Student: How does a small protein grip a surface of loops where aromatic rings lie among positive charges and small polar groups? That is the problem posed by this site on the sugar fermentation stimulation protein homolog from Thermosynechococcus vestitus.

The target is: MTPPFCWYYPPLQEGILCRRYQRFFAEIELTSGDRVTAHCPNTGPMTGICQVGAPVQVSYHADPKRKLAYTWEMIFVDGTWVGVNTSLPNRVIASALAAGILPELAGYGTQQREVAYGQERSRIDFYLTDHPQEPPAYVEVKNTTWAQGGLALFPDTVTSRGQKHLRELQRLRQTQPETRVCMLYFINRGDCDRFAPGDSADPTYGQLLRAAYNQGVEILPYRFAIEPRGIQFLGTAKLLL

The starting minibinder is: RRYVNMDDPHEKRLFYIMRDYILDLAEKGDPDNESFDPERWERAAKKIKKESDPQKIRSIMLDLLDDDEYYQ

In silico complex, binder last:
């Protein structure tokens, strides 16, 4: 029996990526032959995955508040579907937390999203409380799509934001040693069984992640299979620091 | 590429959509862009809000988006 999806897509439409331009736009030719402009939710470099001519899936929403009715959801590269919609990882994690399927984060009765912490106006993606035995947990989620073979890598660019977050999380560990602090890497593709910091893209980030790990920050590289019907949790990747 | 034909309804619509996306990210930040520079985006947003010529607005927007060599 295949494990159930922890997230379900609405009905998706198939197409081909014609181009991504100006970060926000994807021109996509649907199987109907219609050429549409879809919103590209990923504003980053999309290293290794933005391949013209590759199969894609789009969602359609006839909501008048939306600027574009189509959203680019996933792309087929390297023999696998890779999630493009960067607004989804936090929603998928919220659903997975509620379902209790993330082993290191199971059993918390309450989750708060976008919680302020520290002294530098930072917000954490999740603050988990009301566990019968475990202390509260701060969880930061990072979307991860860059891969070399089966090795997922984060970041895929120099990230001053990510470096700032790691420094703040280290300080949080030092000032609140009884509170759990977790870096969750949402591996938005099912073909990676290993995770490492993307040292060639940002060696400073890699050094900071290793320092954070040595100070007790938990690193949770979670694997997700992306399929047109939904997203499945596949377990934890092997951490290579 | 820097020219926008504001008499074309499709080009005009995408022009305003791009502007609205940029202004929204400048206000809220971009949690999904690891190289996001909030001061650079705030400066661009201020210029966009003061400018009334669509060609100049488009130039500001493209400079903001294209100056990041990793997104070409």
């Amino acid at each position: 029996m295949t494990p159930p999806f922890c997230w379900y897509y609405p009905p998706l439409q198939e197409g081909i990526l014609c181009r991504r331009y100006q970060r926000f736009f994807a021109e996509i030719e649907l199987t109907s032959g219609d050429r549409v402009t879809a919103h590209c939710p990923n504003t980053g470099p999309m290293t290794g995955i933005c391949q013209v001519g590759a199969p894609v899936q789009v969602s359609y929403h006839a909501d008048p508040k939306r600027k574009l009715a189509y959203t680019w959801e996933m792309i087929f590269v390297d023999g696998t579907w890779v999630g493009v919609n960067t607004s989804l990882p936090n929603r998928v994690i919220a659903s997975a937390l509620a379902a209790g399927i993330l082993p290191e984060l199971a059993g918390y009765g309450t989750q708060q999203r976008e919680v302020a912490y520290g002294q530098e106006r930072s917000r954490i993606d999740f603050y988990l409380t009301d566990h019968p035995q475990e202390p509260p947990a701060y969880v930061e989620v990072k979307n991860t799509t860059w891969a070399q073979g089966g090795l997922a890598l984060f970041p895929d660019t120099v990230t001053s934001r990510g470096q700032k977050h790691l420094r703040e999380l280290q300080r949080l560990r030092q000032t609140q040693p009884e509170t759990r602090v977790c870096m969750l890497y949402f591996i938005n593709r099912g073909d990676c069984d290993r995770f490492a910091p993307g040292d060639s893209a940002d060696p400073t980030y890699g050094q900071l992640l290793r320092a954070a790990y040595n100070q007790g920050v938990e690193i949770l590289p979670y694997r997700f299979a992306i399929e047109p019907r939904g997203i499945q949790f596949l377990g934890t990747a092997k951490l290579l620091l | 590429r820097r020219y926008v034909n504001m008499d074309d309804p499709h080009e005009k619509r995408l022009f305003y959509i791009m502007r609205d996306y940029i202004l929204d990210l400048a206000e809220k930040g971009d949690p999904d862009n690891e190289s996001f520079d909030p001061e650079r985006w705030e400066r661009a947003a201020k210029k966009i809000k003061k400018e009334s010529d669509p060609q100049k607005i488009r130039s500001i927007m493209l400079d903001l988006l294209d100056d990041d060599e990793y997104y070409q």

Tutor: We can explore it by replacing binder residues, comparing each mutant with the best design so far. However plausible, the structures and binding effects are all computed, not measured.

Student: What happens to binding when we change aspartate 68 to glutamate?

Tutor: It likely drops sharply, so Asp68 stays. In the binder's tail, Asp68 forms a salt bridge with target Arg23. Glu68 instead hydrogen-bonds to the target's Thr159, Ser160 and Arg161, with the binder in a different pose. Keeping the charge need not keep the interaction.

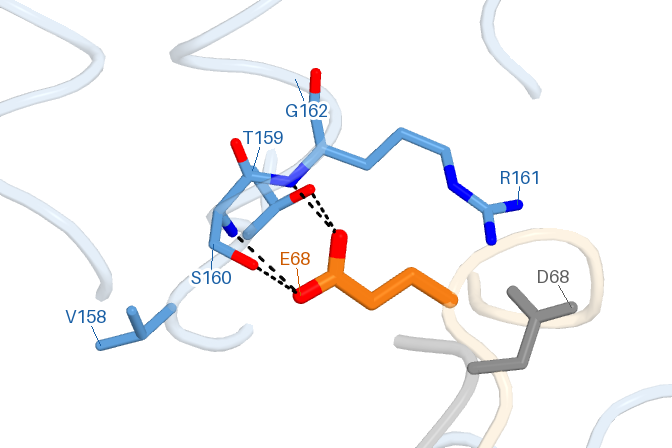
Aspartate 68 to glutamate near target Thr159, Ser160 and Arg161, with the old binder laid onto the new pose, the old side chain gray, the new orange and target residues blue. Only one of the repeated predictions is pictured each time, with dashes for its possible hydrogen bonds; the description keeps to bonds found in a majority of the models.

Student: Would I be glad or sorry to order arginine 13 to leucine?

Tutor: Neither; predicted binding is about the same, and Arg13 stays. From the first helix, it hydrogen-bonds to the backbone of target Lys67, whereas leucine makes no lasting contact. That bond seems dispensable, though new contacts from binder Leu14 and Tyr70 may compensate.

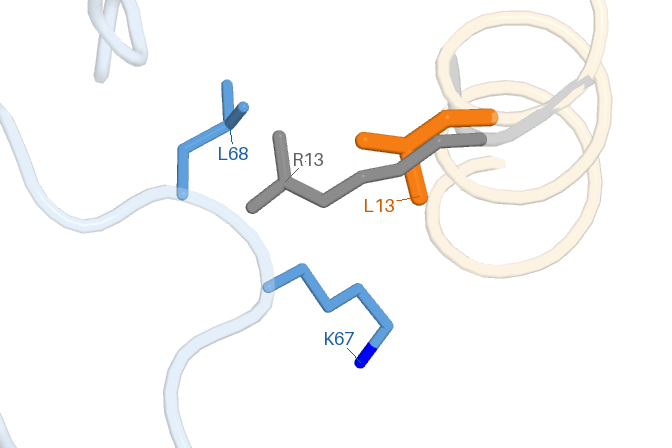
Arginine 13 to leucine, beside target Lys67 and Leu68.

Student: Does arginine 1 to tyrosine make a weaker or a stronger binder?

Tutor: An equivalent one is predicted, so it isn't kept. At the tip of the chain, Arg1 has no steady partner, and tyrosine only grazes target Gln22.

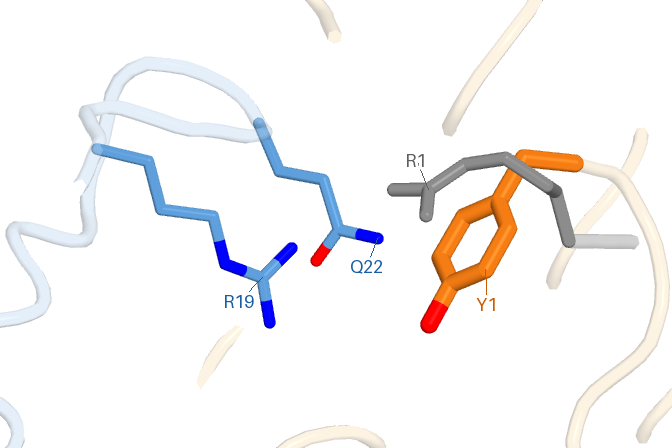
Arginine 1 to tyrosine, with target Arg19 and Gln22.

Student: How does binding respond to changing arginine 13 to tyrosine?

Tutor: It likely goes down, and arginine remains. Both residues hydrogen-bond to the backbone of target Lys67, so that bond can't explain it. Binder Leu62 and Leu65 lose their packing against target Gln22, which may contribute.

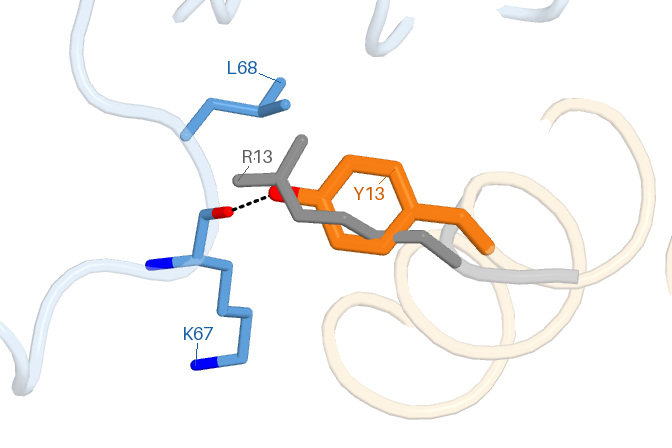
Arginine 13 to tyrosine, beside target Lys67 and Leu68.

Student: Is tyrosine 71 to glycine worth ordering?

Tutor: Probably not; the prediction leans toward weaker binding, with some doubt, so Tyr71 stays. This tail residue rests against target Arg23 and Pro45. Glycine, lacking a side chain, hardly reaches that arginine.

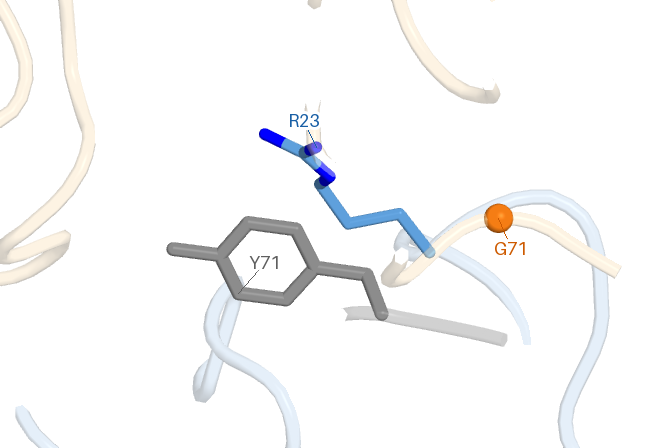
Tyrosine 71 to glycine near target Arg23, with the old binder overlaid on the new pose.

Student: Can you tell me whether phenylalanine 36 to isoleucine weakens or strengthens binding?

Tutor: It is predicted to strengthen it, making this the best design so far. Phe36, in the loop after the first helix, has no stable target contact, and Ile36 only brushes target Arg23 and Thr43. Elsewhere, binder Asn33 gains a hydrogen bond to the backbone of target Pro41, and binder Asp24 a salt bridge to target Lys67. Perhaps the smaller, branched side chain helps indirectly, by letting the loop settle differently.

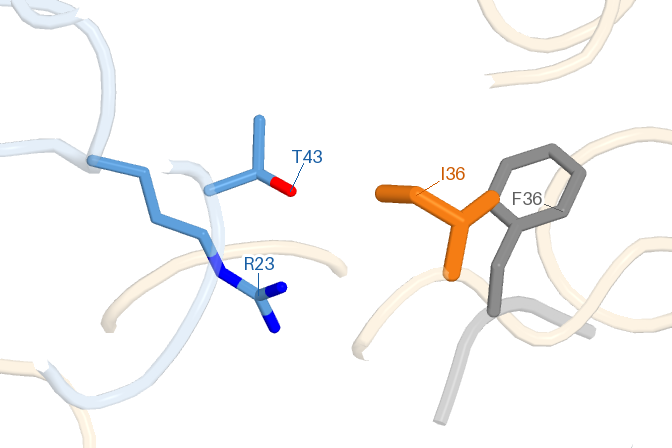
Phenylalanine 36 to isoleucine, with target Arg23 and Thr43.

Student: With Ile36 in place, what does tyrosine 71 to glycine do?

Tutor: Binding likely falls, so tyrosine is retained. It lies against target Arg23, Gly44 and Pro45, and glycine keeps none of that. The binder's Asp32 and Asn33 also change partners, so the cost may extend beyond the tail.

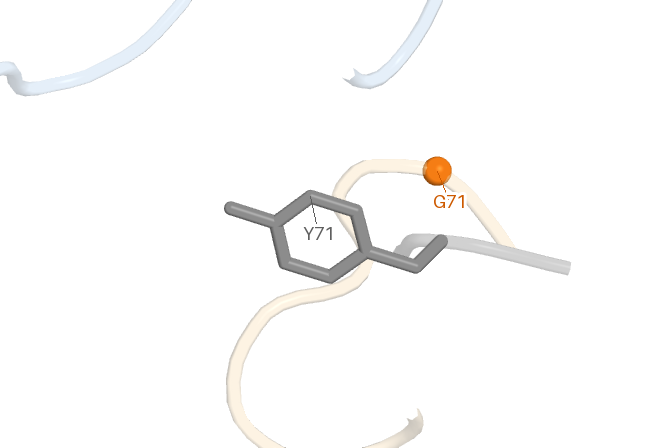
Tyrosine 71 to glycine, with the old binder superimposed on the new pose and no target residue near enough to draw.

Student: Would methionine 18 to leucine be a good order or a regrettable one?

Tutor: A good one; predicted binding improves, and Leu18 is carried forward. Both side chains sit on the first helix against target Gln22, Phe24 and Phe25, so the contacts don't explain the gain. Leucine is less flexible than methionine and may give up less freedom when it settles against those rings.

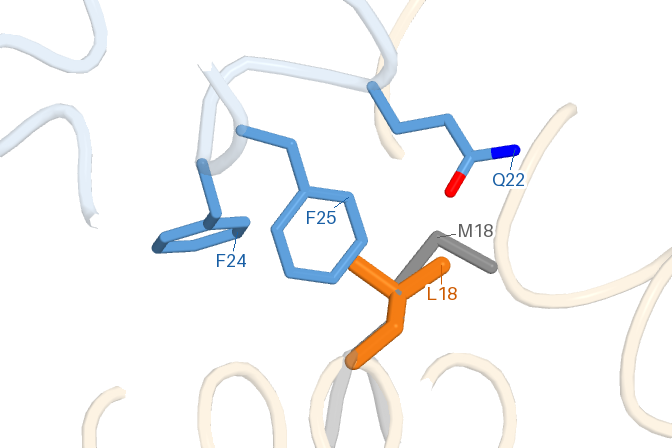
Methionine 18 to leucine, with target Gln22, Phe24 and Phe25.

Student: On this Leu18 design, is the tyrosine 71 to glycine mutant weaker or stronger?

Tutor: It is modelled as roughly equivalent, and isn't adopted. Tyrosine's packing on target Arg23 and Thr43 through Pro45 gives way to glancing contact with target Arg20 and Tyr21. A hydrogen bond gained between binder Asp30 and target Thr43 may help offset that.

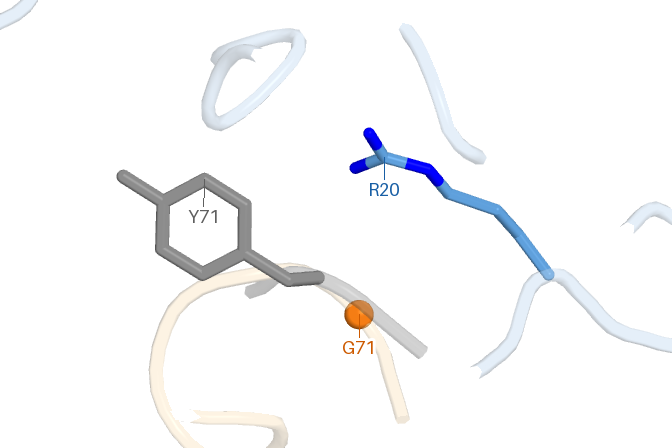
Tyrosine 71 to glycine near target Arg20, with the old binder overlaid on the new pose.

Student: What happens with leucine 18 to glutamine?

Tutor: Binding likely goes down, so Leu18 stays. Glutamine still meets target Phe24 and Phe25, and even hydrogen-bonds to the backbone of target Gln22. But burying an amide means stripping away its water, which that bond may not repay. Alongside the methionine result, this suggests a preference for a compact, nonpolar side chain.

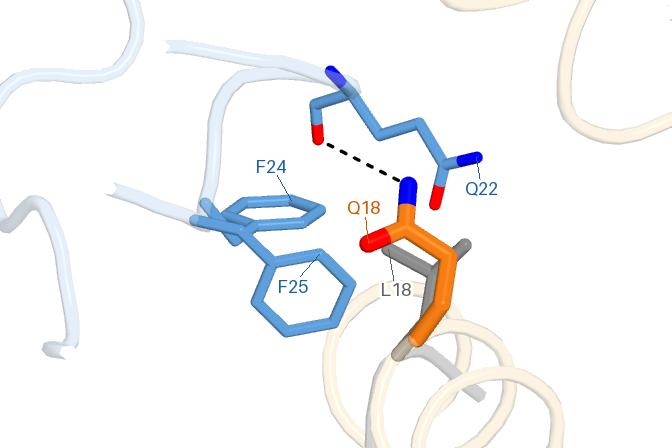
Leucine 18 to glutamine, with target Gln22, Phe24 and Phe25.

Student: Is aspartate 32 to histidine worth an order?

Tutor: Yes, binding is predicted to improve, and His32 joins the best design so far. Either loop residue lies against target Thr86 and Ser87. With histidine, binder Asp30 gains a hydrogen bond to target Thr43, and binder Asn33 gains packing on target Asn42 and Thr86. Removing a negative charge or adding a ring may seat the loop better; this mutant can't separate the two.

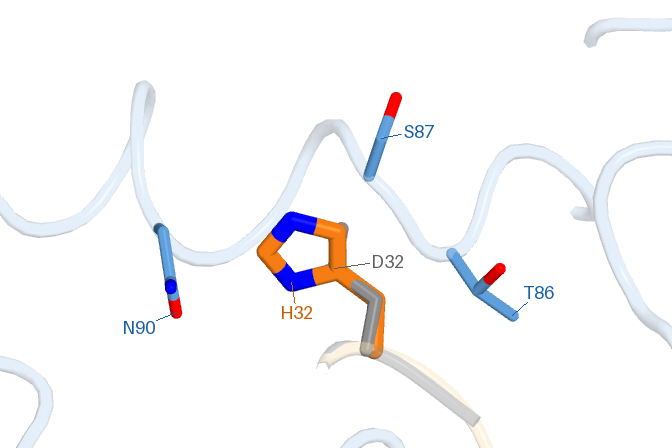
Aspartate 32 to histidine, with target Thr86, Ser87 and Asn90.

Student: I wonder whether aspartate 68 to serine alters the binder's strength.

Tutor: Hardly, by the prediction, so Asp68 remains. In this design it leans on target Arg23, while serine has no persistent contact. Aspartate seems inessential here, which suggests that glutamate's large penalty came with the altered pose more than with the loss of aspartate's contact.

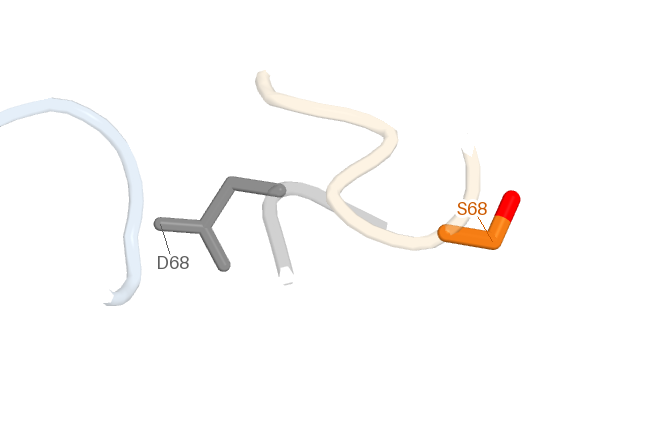
Aspartate 68 to serine, with the old binder laid onto the new pose and no target residue close enough to show.

Student: Now that His32 is present, where does tyrosine 71 to glycine take binding?

Tutor: It likely stays put, and the design keeps Tyr71. Packing on target Arg23, Gly44 and Pro45 is traded for a faint touch on target Arg20 and Tyr21. Binder Tyr70 now meets target Arg23, possibly standing in for its neighbor. The same replacement can evidently cost more in one design than in another.

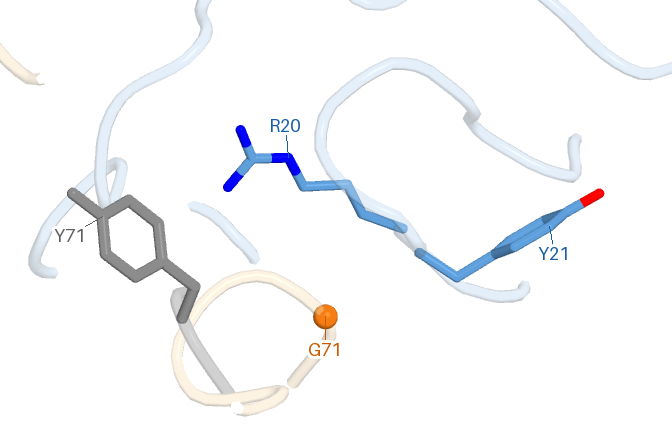
Tyrosine 71 to glycine near target Arg20 and Tyr21, with the old binder superimposed on the new pose.

Student: Would I be pleased or sorry with leucine 65 to aspartate?

Tutor: Sorry; predicted binding is far worse, and Leu65 stays. From the third helix, leucine presses against target Gln22 and Arg23, whereas aspartate keeps only the glutamine. You might expect an acid to pair with that arginine, but no salt bridge appears. The spot seems to call for nonpolar bulk, which can cover the carbon stems of polar side chains. Hydrogen bonds from binder Arg13, Asp30 and Asn33 are lost too.

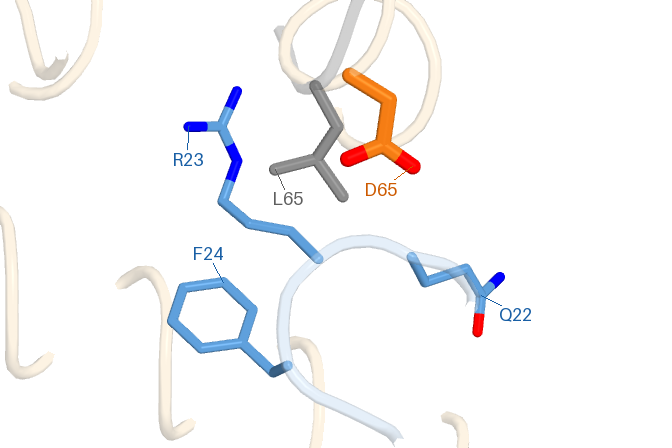
Leucine 65 to aspartate, with target Gln22, Arg23 and Phe24.

Student: Does aspartate 24 to methionine loosen or tighten binding?

Tutor: It is expected to loosen it, so Asp24 is retained. This first-helix residue forms a salt bridge with target Lys67, and methionine finds no steady partner. Binder Asp20 picks up the lysine, apparently without making up the loss, while binder His32 slips off target Thr86 and Ser87.

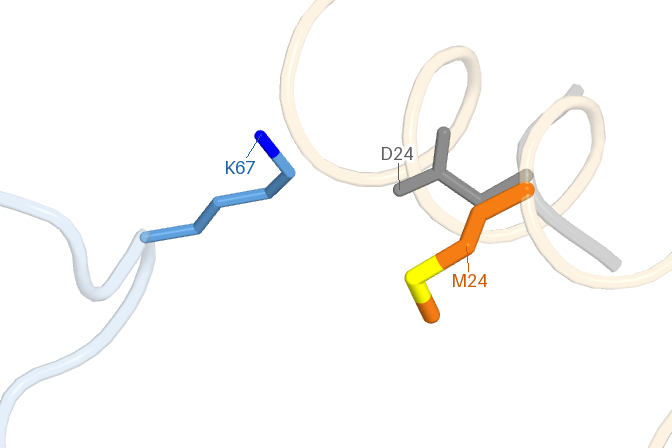
Aspartate 24 to methionine, beside target Lys67.

Student: What becomes of binding with glutamine 72 to leucine?

Tutor: It likely holds level, and the replacement isn't kept. Gln72, at the chain's end, only skims target Arg20. Leucine skims target Arg20 and Cys50, presumably burying too little surface to matter.

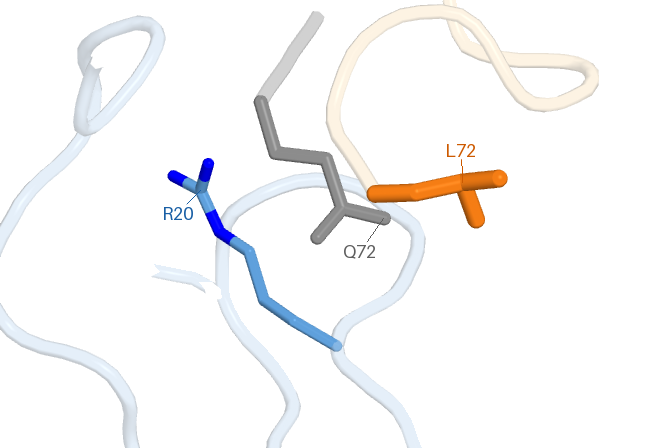
Glutamine 72 to leucine near target Arg20, with the old binder overlaid on the new pose.

Student: Should proline 31 to aspartate go on my order?

Tutor: Probably not; predicted binding is slightly worse, so Pro31 stays. Either loop residue uses its backbone to hydrogen-bond with target Arg161. Aspartate, however, brings a negative charge near target Glu114 and Asp125, and repulsion could account for the small loss.

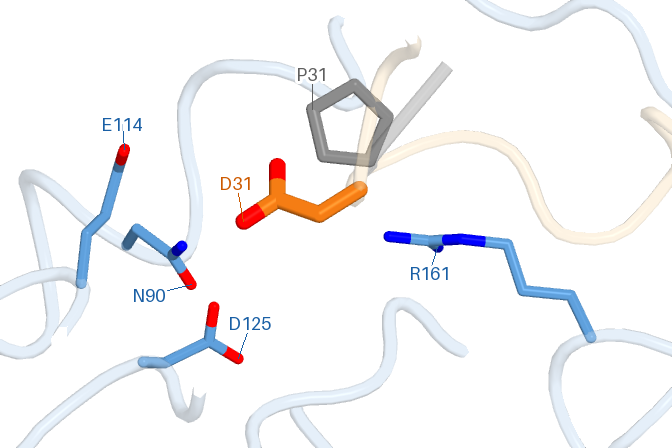
Proline 31 to aspartate, with target Asn90, Glu114, Asp125 and Arg161.

Student: Could you tell me whether arginine 13 to aspartate gives a weaker or stronger binder?

Tutor: A weaker one is predicted, and Arg13 remains. The hydrogen bond to the backbone of target Lys67 disappears, but leucine loses it at no evident cost, and tyrosine keeps it yet fares worse. Aspartate's charge or its poor fit in helices may matter more, as may the hydrogen bonds lost by binder Asp30 and Asn33.

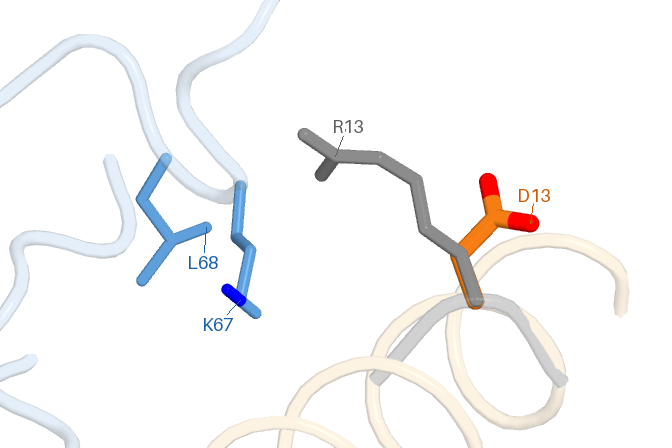
Arginine 13 to aspartate, beside target Lys67 and Leu68.

Student: What happens to binding with glutamine 72 to arginine?

Tutor: It likely stays about the same, so Gln72 is kept. Where glutamine just grazes target Arg20, arginine lies against target Pro45 and Thr157 and hydrogen-bonds to the latter. Binder Tyr71 meanwhile leaves target Arg23 and Gly44, so gain and loss may cancel.

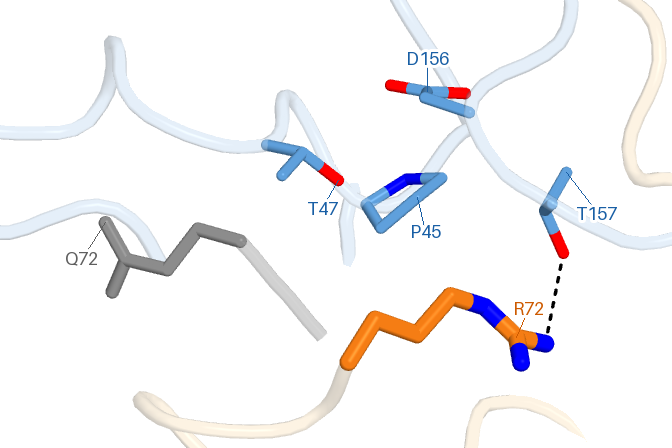
Glutamine 72 to arginine near target Pro45 and Thr157, with the old binder laid onto the new pose.

Student: Which design comes out best overall?

Tutor: The one combining phenylalanine 36 to isoleucine, methionine 18 to leucine and aspartate 32 to histidine. It is predicted to bind far better than the start, and its interface is modelled with confidence.

Its sequence is: RRYVNMDDPHEKRLFYILRDYILDLAEKGDPHNESIDPERWERAAKKIKKESDPQKIRSIMLDLLDDDEYYQ

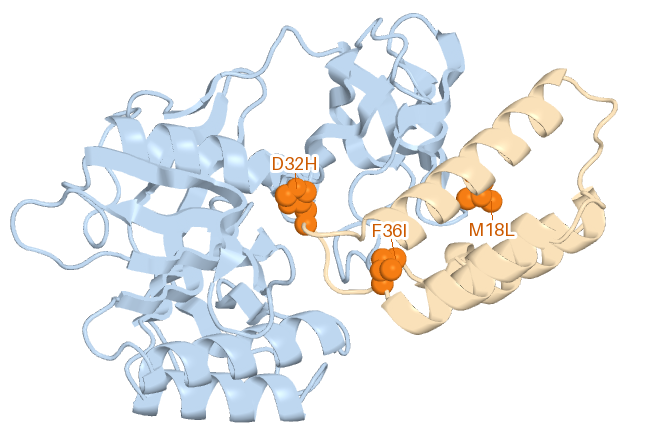
The whole final complex, with the target pale blue, the binder pale orange and the replaced side chains of Leu18, His32 and Ile36 as orange spheres.

Student: So what does this target want from a binder?

Tutor: The predictions favor nonpolar cover for the target's stretch from Gln22 to Phe25. The binder's Leu14, Ile17, Leu18, Tyr21, Leu25 and Trp41 meet the phenylalanines, while its Leu62 and Leu65 meet the glutamine. Leucine is the best residue tried at 18 and 65. Alongside, they favor an acid at binder position 24, facing target Lys67.

In the binder's loop, they favor histidine at 32, against target Thr86 and Ser87, and isoleucine at 36, against target Thr43. Around these, binder Asp30, Asn33 and Ser35 supply hydrogen bonds, and binder Glu34 pairs with target Lys142, though no mutant tests those residues directly.

They argue against glutamine at binder position 18, aspartate at 65, tyrosine or aspartate at 13, glutamate at 68 and, mildly, an acid at 31 near the target's own acids. The tail is otherwise fairly forgiving: binder Tyr71 seems to matter only in the earlier designs, and neither replacement at 72 brings a predicted gain.